# Shaping a minibinder for a bacterial TfoX/Sxy family protein

Target, a bacterial TfoX/Sxy family protein: MPTKTKTRAMPSFPKPSAELIALFEKTVAPLPGTTPRKMFGCPCSFVNGNMFAGVFADSLFLRLPVDERLAFAKFGARPFEPLPGRVMREYVVVPPGTLKAKARLNAWIEKSFAYAAALPPKVKKPARKKSE

Starting binder, a minibinder of 78 residues: NEEEELEKKLDKLLEKIYKLAFDIRMRRFEEEIEDEEDAKVEFEKFMKKVYKKVEKAKNPKEAVKIAREILKVLEEAQ

Predicted complex (target, then binder):
Amino acid sequence: MPTKTKTRAMPSFPKPSAELIALFEKTVAPLPGTTPRKMFGCPCSFVNGNMFAGVFADSLFLRLPVDERLAFAKFGARPFEPLPGRVMREYVVVPPGTLKAKARLNAWIEKSFAYAAALPPKVKKPARKKSE
Amino acid sequence: NEEEELEKKLDKLLEKIYKLAFDIRMRRFEEEIEDEEDAKVEFEKFMKKVYKKVEKAKNPKEAVKIAREILKVLEEAQ
């Protein structure tokens, strides 16, 4: 007698709060020379083809060089890991204390922007369809 | 029991598939190979197909077999 498998709901990513999206729109999005994009439906920003900041789930993340990431870690910044075991190289999550401290937040965002603006420009590659 | 063990194995396989499918799409997005709308839509479309295939399986044993085959294909596509 055949036995059915259990019904399962597909997991989904937590949706960022309207407050976090608004913060991103006030602090990151206005930076000159940036291009807005969406990463899995969440806002992020590019400069010269290099991503430097965005929102994913409940996190605001920033791209920073290693010495700045080490310095930021002293304030509680942790590696950006959108899924367990998938650390995004060079990115950290802005800790809650910094999110509440607008002057400090803006300083870290400016460091992230400056870092990415100095990286070699990227040109968007043509899309290719892959069999999967 | 045997059936419950298979359901647990299926959950683990589905988790691995989800993580690997996400990682493939995230890498392509970060490298600007794939547009952000395409990455999200294609990831969700793929995962919906995976869940439908597993749900339509005759029994848990067949569901595990299907999930293993899908995971193997994804591992080769990395």

The starting binder met the target mainly through its first two helices. Binder E7, D11 and Y51 gathered around target R8, in the N-terminal loop. Binder F22, M26 and F43 lay against a nonpolar patch formed by target F13, M39 and F40. Nearby, binder F29 rested on target strands at R37 to M39 and F46, while binder D23 paired with target R86.

All structures and outcomes here are model predictions, and none was tested in the laboratory.

## Trial 1

F29→Q + I33→V + P60→S ranked about level with the starting design, which was retained. Binder Q29 gave up the ring's packing on target R37, K38 and F46, but still touched M39 and hydrogen-bonded to the backbone of K38 and F40. Binder V33 reached target K124, while S60 only grazed target T5. The gains may have offset the losses.

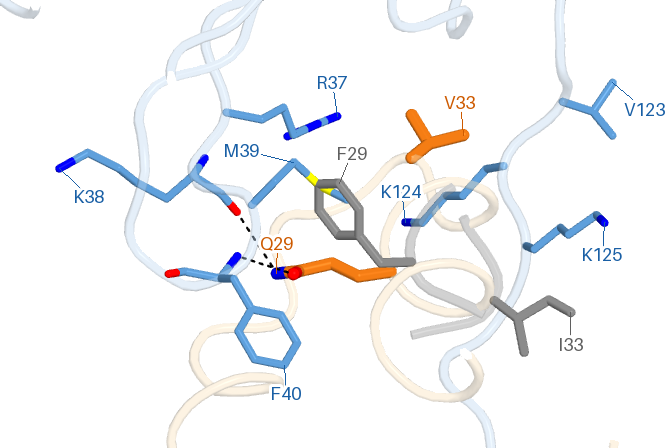
F29→Q + I33→V near target R37 to F40 and K124, with old side chains gray, new ones orange and target residues blue. Each close-up shows one of several predicted models, with close polar atoms joined by dashes; a bond that most other predictions lack is treated as absent in the text.

## Trial 2

L10→F + Y18→H + K40→S was predicted to be tolerated, without displacing the starting design. Binder F10 and S40 kept their predecessors' partners, target R8 and F40. Binder H18 lost target L83 but hydrogen-bonded to the P11 backbone. The binder shifted, and its E7 lost hydrogen bonds to the target's N-terminal loop.

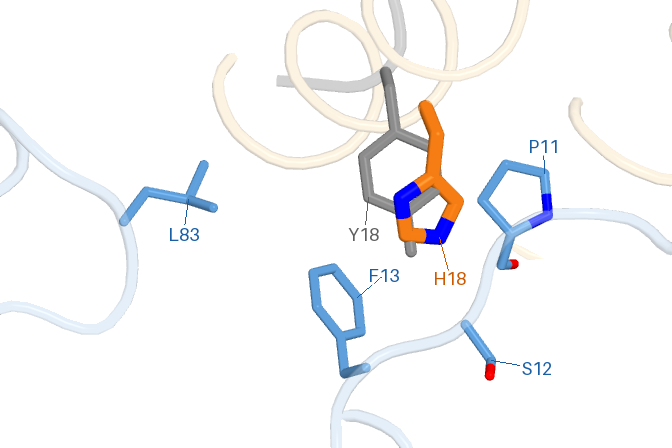
Y18→H beside target P11, S12, F13 and L83.

## Trial 3

The predicted effect of R25→K + E32→D + Y51→W was neutral, so these edits were dropped. Binder K25 still lay on target F40, and D32 formed a salt bridge with target R37. Binder W51 covered target R8 to P11 as tyrosine had, adding a hydrogen bond to the R8 backbone. Either large ring appeared to suit this stretch.

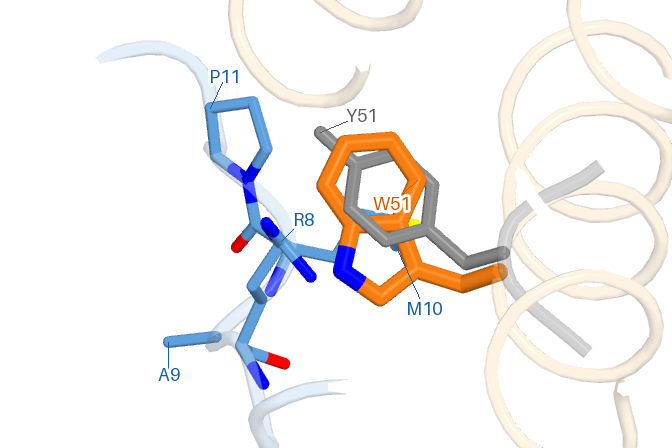
Y51→W along target R8 to P11.

## Trial 4

Y18→R + E30→L + E42→D ranked higher and became the best design so far. Binder E30 had hardly engaged the target, whereas L30 packed on target M51, a plausible gain since both side chains are nonpolar. Binder R18 kept target P11 but released F13 and L83, and neighbouring K19 now touched target R86. Binder position 42 made no lasting contact either way. No single edit could be credited.

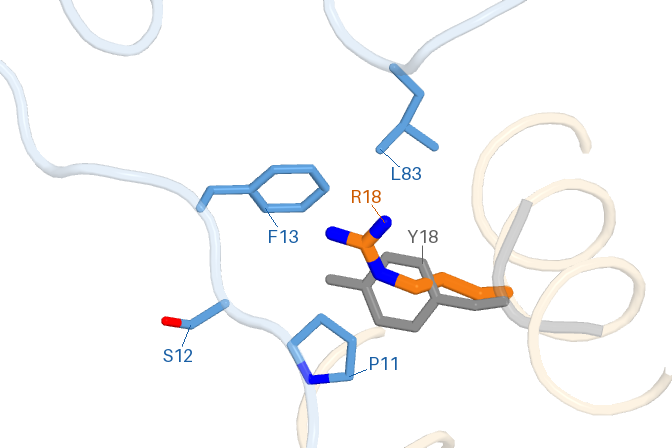
Y18→R beside target P11, S12, F13 and L83.

## Trial 5

L20→Q + D23→S was predicted to destabilize the complex severely and was discarded. Binder L20 had only brushed target R86, but D23 had formed a salt bridge with it, which uncharged serine cannot do. That loss was a possible cause, although the variant could not be placed reliably on the target.

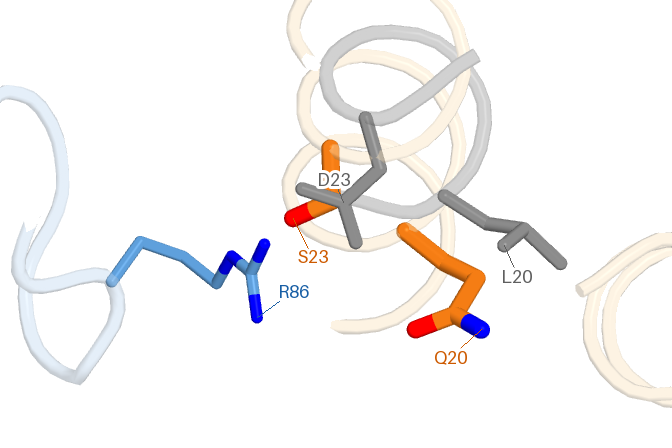
L20→Q + D23→S near target R86.

## Trial 6

E36→K + K58→L ranked far lower and was rejected. Binder E36 had lain at the edge of target R37, and K58 had skimmed target P2 to K4. Lysine at 36 might have repelled the arginine, but such faint contacts did not explain so large a fall, and the new binding geometry was uncertain.

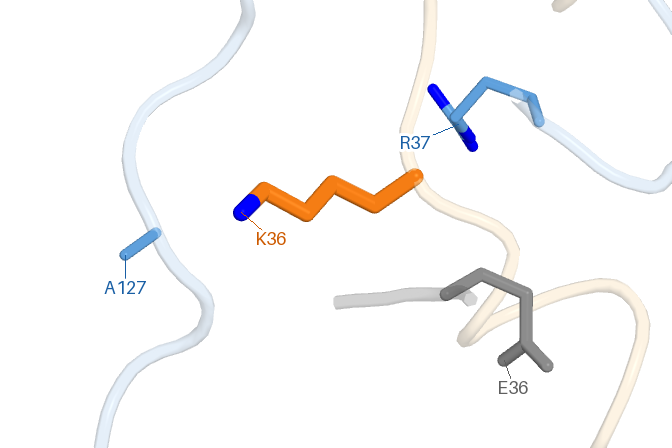
E36→K near target R37 and A127.

## Trial 7

D23→E + F29→D + M47→W had a strongly negative predicted effect and was set aside. No dependable pose emerged. The edits lengthened the acid facing target R86, enlarged a residue packed on target M10, and put a charge where binder F29 had covered target M39, C44 and F46. Burying aspartate there would probably be costly, but any of the edits could have contributed.

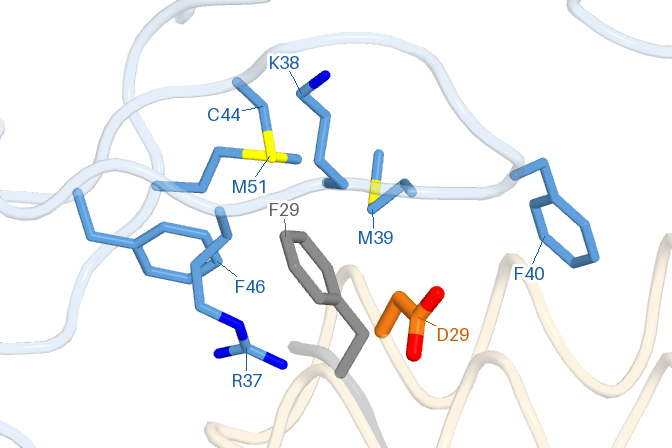
F29→D against target R37 to F40, C44 and F46.

## Trial 8

L10→F + F29→M + E37→T was predicted to be highly damaging, leaving the trial 4 design in place. The model found no convincing arrangement. Binder E37 had lacked a regular partner, F10 had been tolerated in trial 2, and binder position 29 had accepted glutamine in trial 1. The contacts offered no clear explanation; the combination or the changed background may have mattered.

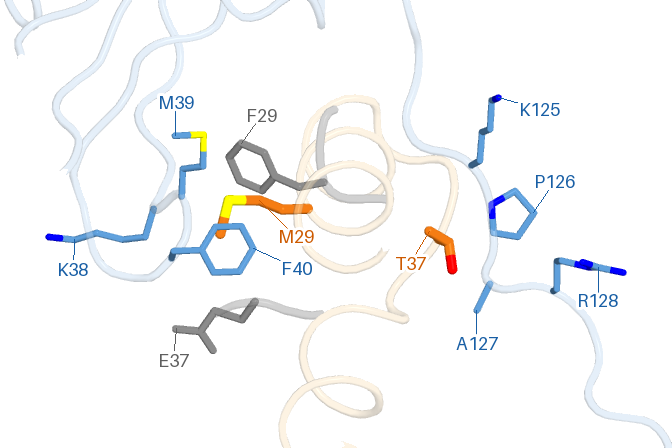
F29→M + E37→T, superimposed on the earlier design's pose, near target K38 to F40 and K125 to R128.

## Trial 9

R25→A + I33→G was predicted to stabilize the complex, and both edits were carried forward. Binder A25 packed on target F40, which arginine had by then scarcely touched. In the binder's loop, G33 made a backbone-to-backbone hydrogen bond with target K125. Salt bridges also appeared from binder E31, E34 and E36 to target K122, R128 and R37, respectively. Glycine's flexibility may have let this acidic region settle against the target's basic C-terminal tail.

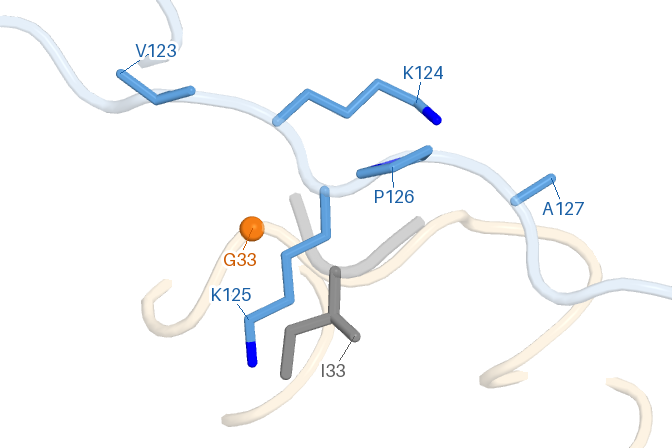
I33→G alongside target V123 to A127.

## Trial 10

L10→I + K19→A + K40→E ranked lower than the trial 9 design and was not kept. Binder I10 and E40 preserved packing on target R8 and F40, and E40 added a hydrogen bond to the target G41 backbone. Binder K19 had lain along target L83 and R86 and hydrogen-bonded to the P84 backbone, whereas alanine retained only R86. This lost reach may have mattered, as may the loss of links to target K122 and K125.

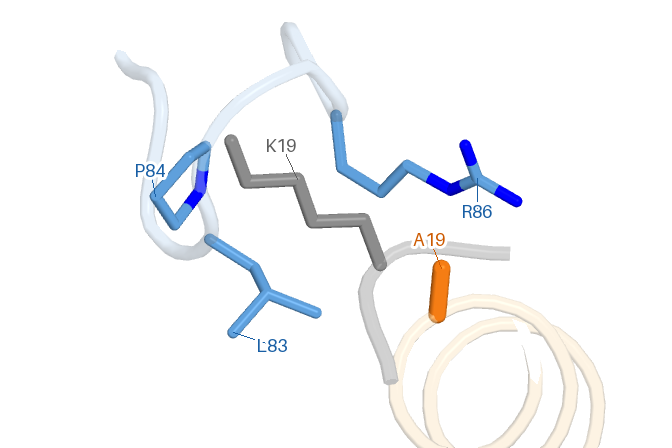
K19→A beside target L83, P84 and R86.

## Trial 11

E31→D + E55→N + A63→G left the ranking essentially unchanged and was not adopted. Binder D31 maintained the salt bridge to target K122, so either acid could reach. Binder N55 gained packing on target T7 and a hydrogen bond to the R8 backbone, while G63 lost alanine's contact with target T5.

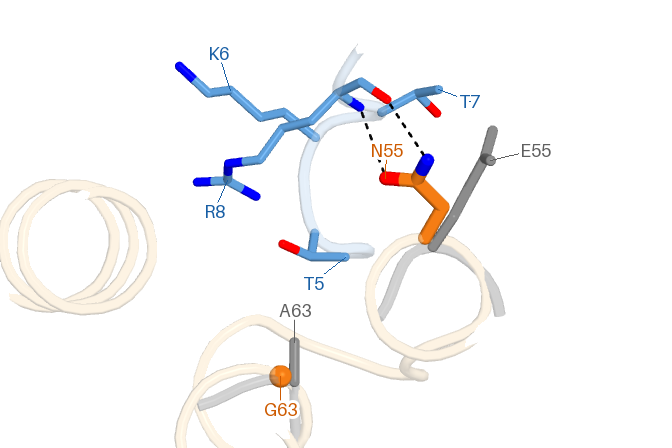
E55→N + A63→G along target T5 to R8.

## Trial 12

For K19→A + E44→Y + E55→N, the predicted effect was negative, and the trial 9 design stayed. Binder Y44 found target M10 and F13, and N55 repeated its contacts from trial 11. Binder A19 again lost target L83 and P84, and the bond from binder G33 to target K125 again vanished. Shared by two lower-ranking variants, K19→A was the likeliest cause, though it was never tried alone.

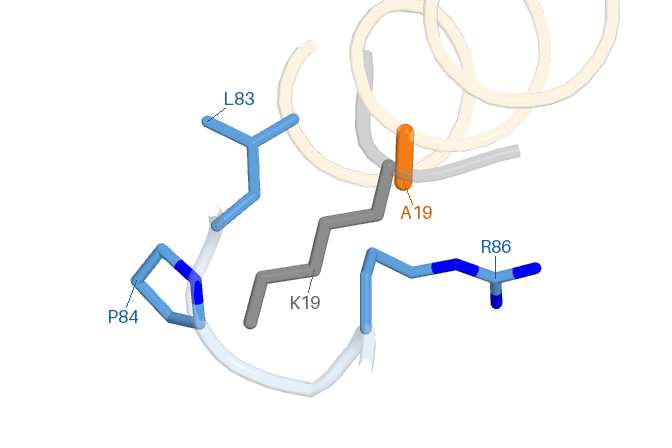
K19→A next to target L83, P84 and R86.

## Trial 13

L10→S + L30→E + F43→Q ranked much lower and was abandoned. Each edit made a nonpolar contact residue polar: binder L10 had packed on target R8, L30 on target M51, and F43 on target F13 and F40. The variant had no trustworthy pose. Since the starting design had managed with E30, that reversal was probably not the whole explanation.

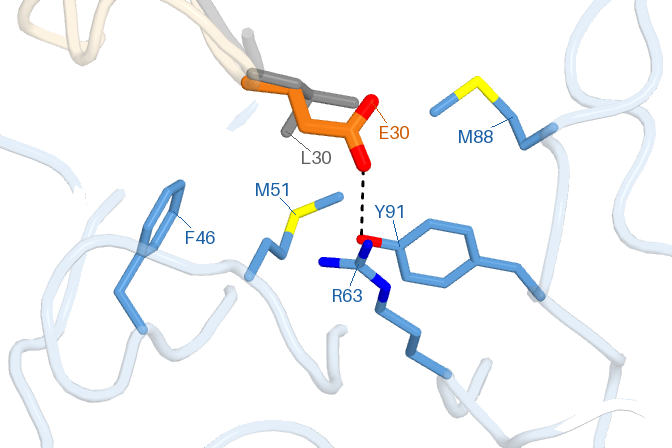
L30→E near target F46, M51 and M88.

## Trial 14

E3→L + E34→N + Y51→V was predicted to destabilize the complex greatly, so the best design so far was unchanged. Binder L3 lost the hydrogen bond to target T3, and N34 lost links to target R37 and R128. Binder V51 hardly reached the target R8 to P11 stretch that tyrosine had covered, and the binder moved. Valine was perhaps too small, but the losses could not be separated.

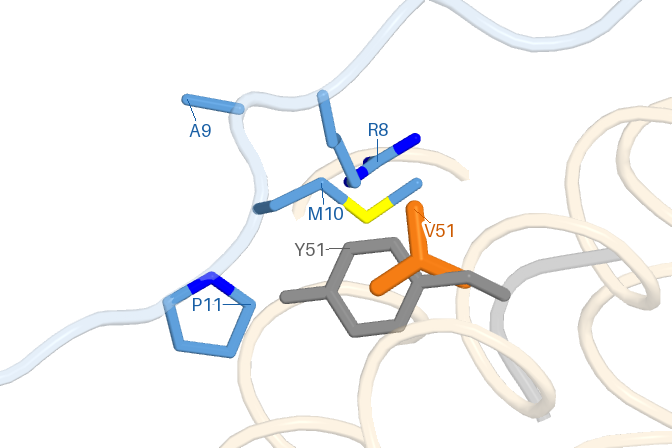
Y51→V beside target R8 to P11.

## Trial 15

A39→V + E44→Y + N59→S was predicted to be advantageous and became the best design so far. Binder E44 had no steady partner, while Y44 packed on target M10, F13 and F40, extending the nonpolar interface. Binder V39 made no lasting contact, and S59 lost a backbone hydrogen bond to target T5. Tyrosine was thus the most plausible contributor; in trial 12, K19→A may have masked its benefit.

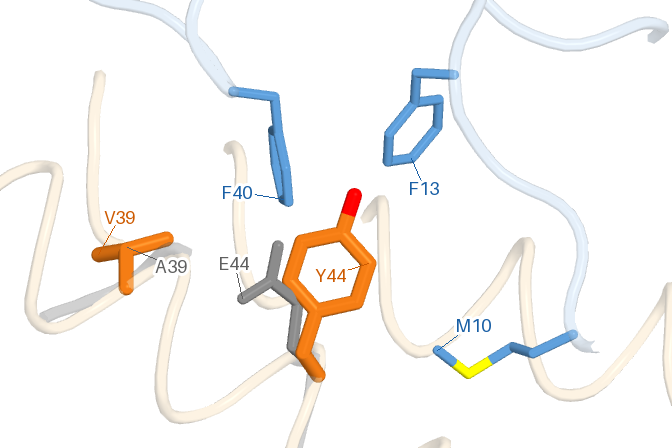
E44→Y + A39→V, with target M10, F13 and F40.

## Trial 16

L14→V + D42→L ranked far lower and was discarded. Binder D42 had by now acquired a salt bridge to target R128, which leucine could not make. Binder V14 lost a marginal contact with target R8, and binder E3 and E7 lost hydrogen bonds to target T3 and K6. Both ends of the site may have loosened.

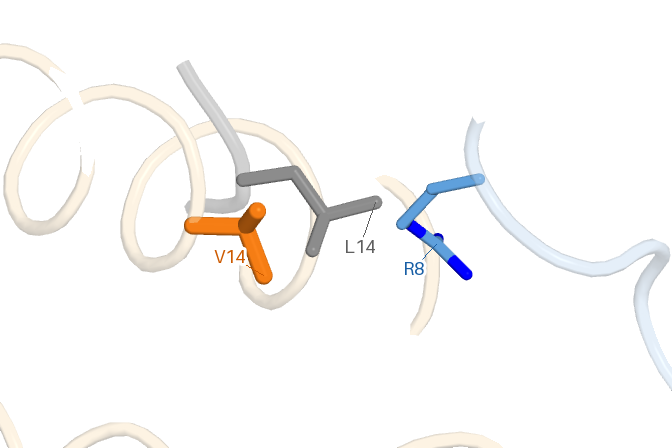
L14→V near target R8.

## What this target wants

The best design overall came from trial 15: NEEEELEKKLDKLLEKIRKLAFDIAMRRFLEEGEDEEDVKVDFYKFMKKVYKKVEKAKSPKEAVKIAREILKVLEEAQ

It carried Y18→R + R25→A + E30→L + I33→G + A39→V + E42→D + E44→Y + N59→S. It ranked far higher than the start, with a confidently predicted interface.

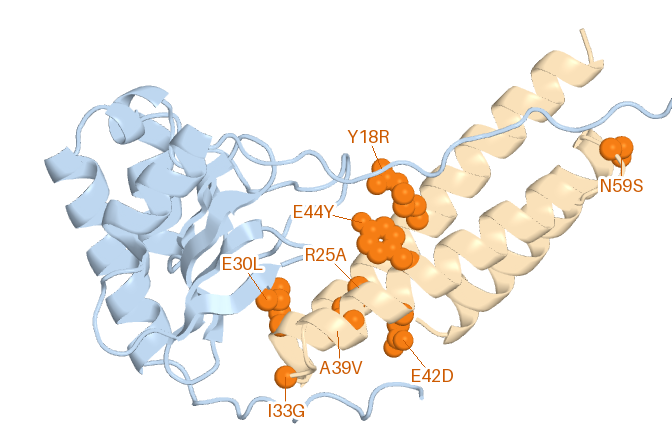
The final complex, with the target pale blue, the binder pale orange and side chains changed from the start as orange spheres.

The predictions favored a nonpolar centre: binder F22, M26, F43 and Y44 around target F13 and F40, L30 on target M51, and a large aromatic at binder position 51 along target R8 to P11. Binder F29 covered the target strands, although glutamine was tolerated in one combination.

Around that centre, they favored acids facing the target's basic residues: binder E7 and D11 at R8, D23 at R86, E31 at K122, E36 at R37, and D38 and D42 at R128. They also favored the long binder K19 reaching the target P84 backbone, and small residues at binder positions 25 and 33.

The predictions argued against shortening binder K19 or Y51, making the nonpolar contacts broadly polar, and replacing the acids at binder positions 23, 34, 36 and 42. Because edits always came in groups, each of these preferences remains an inference.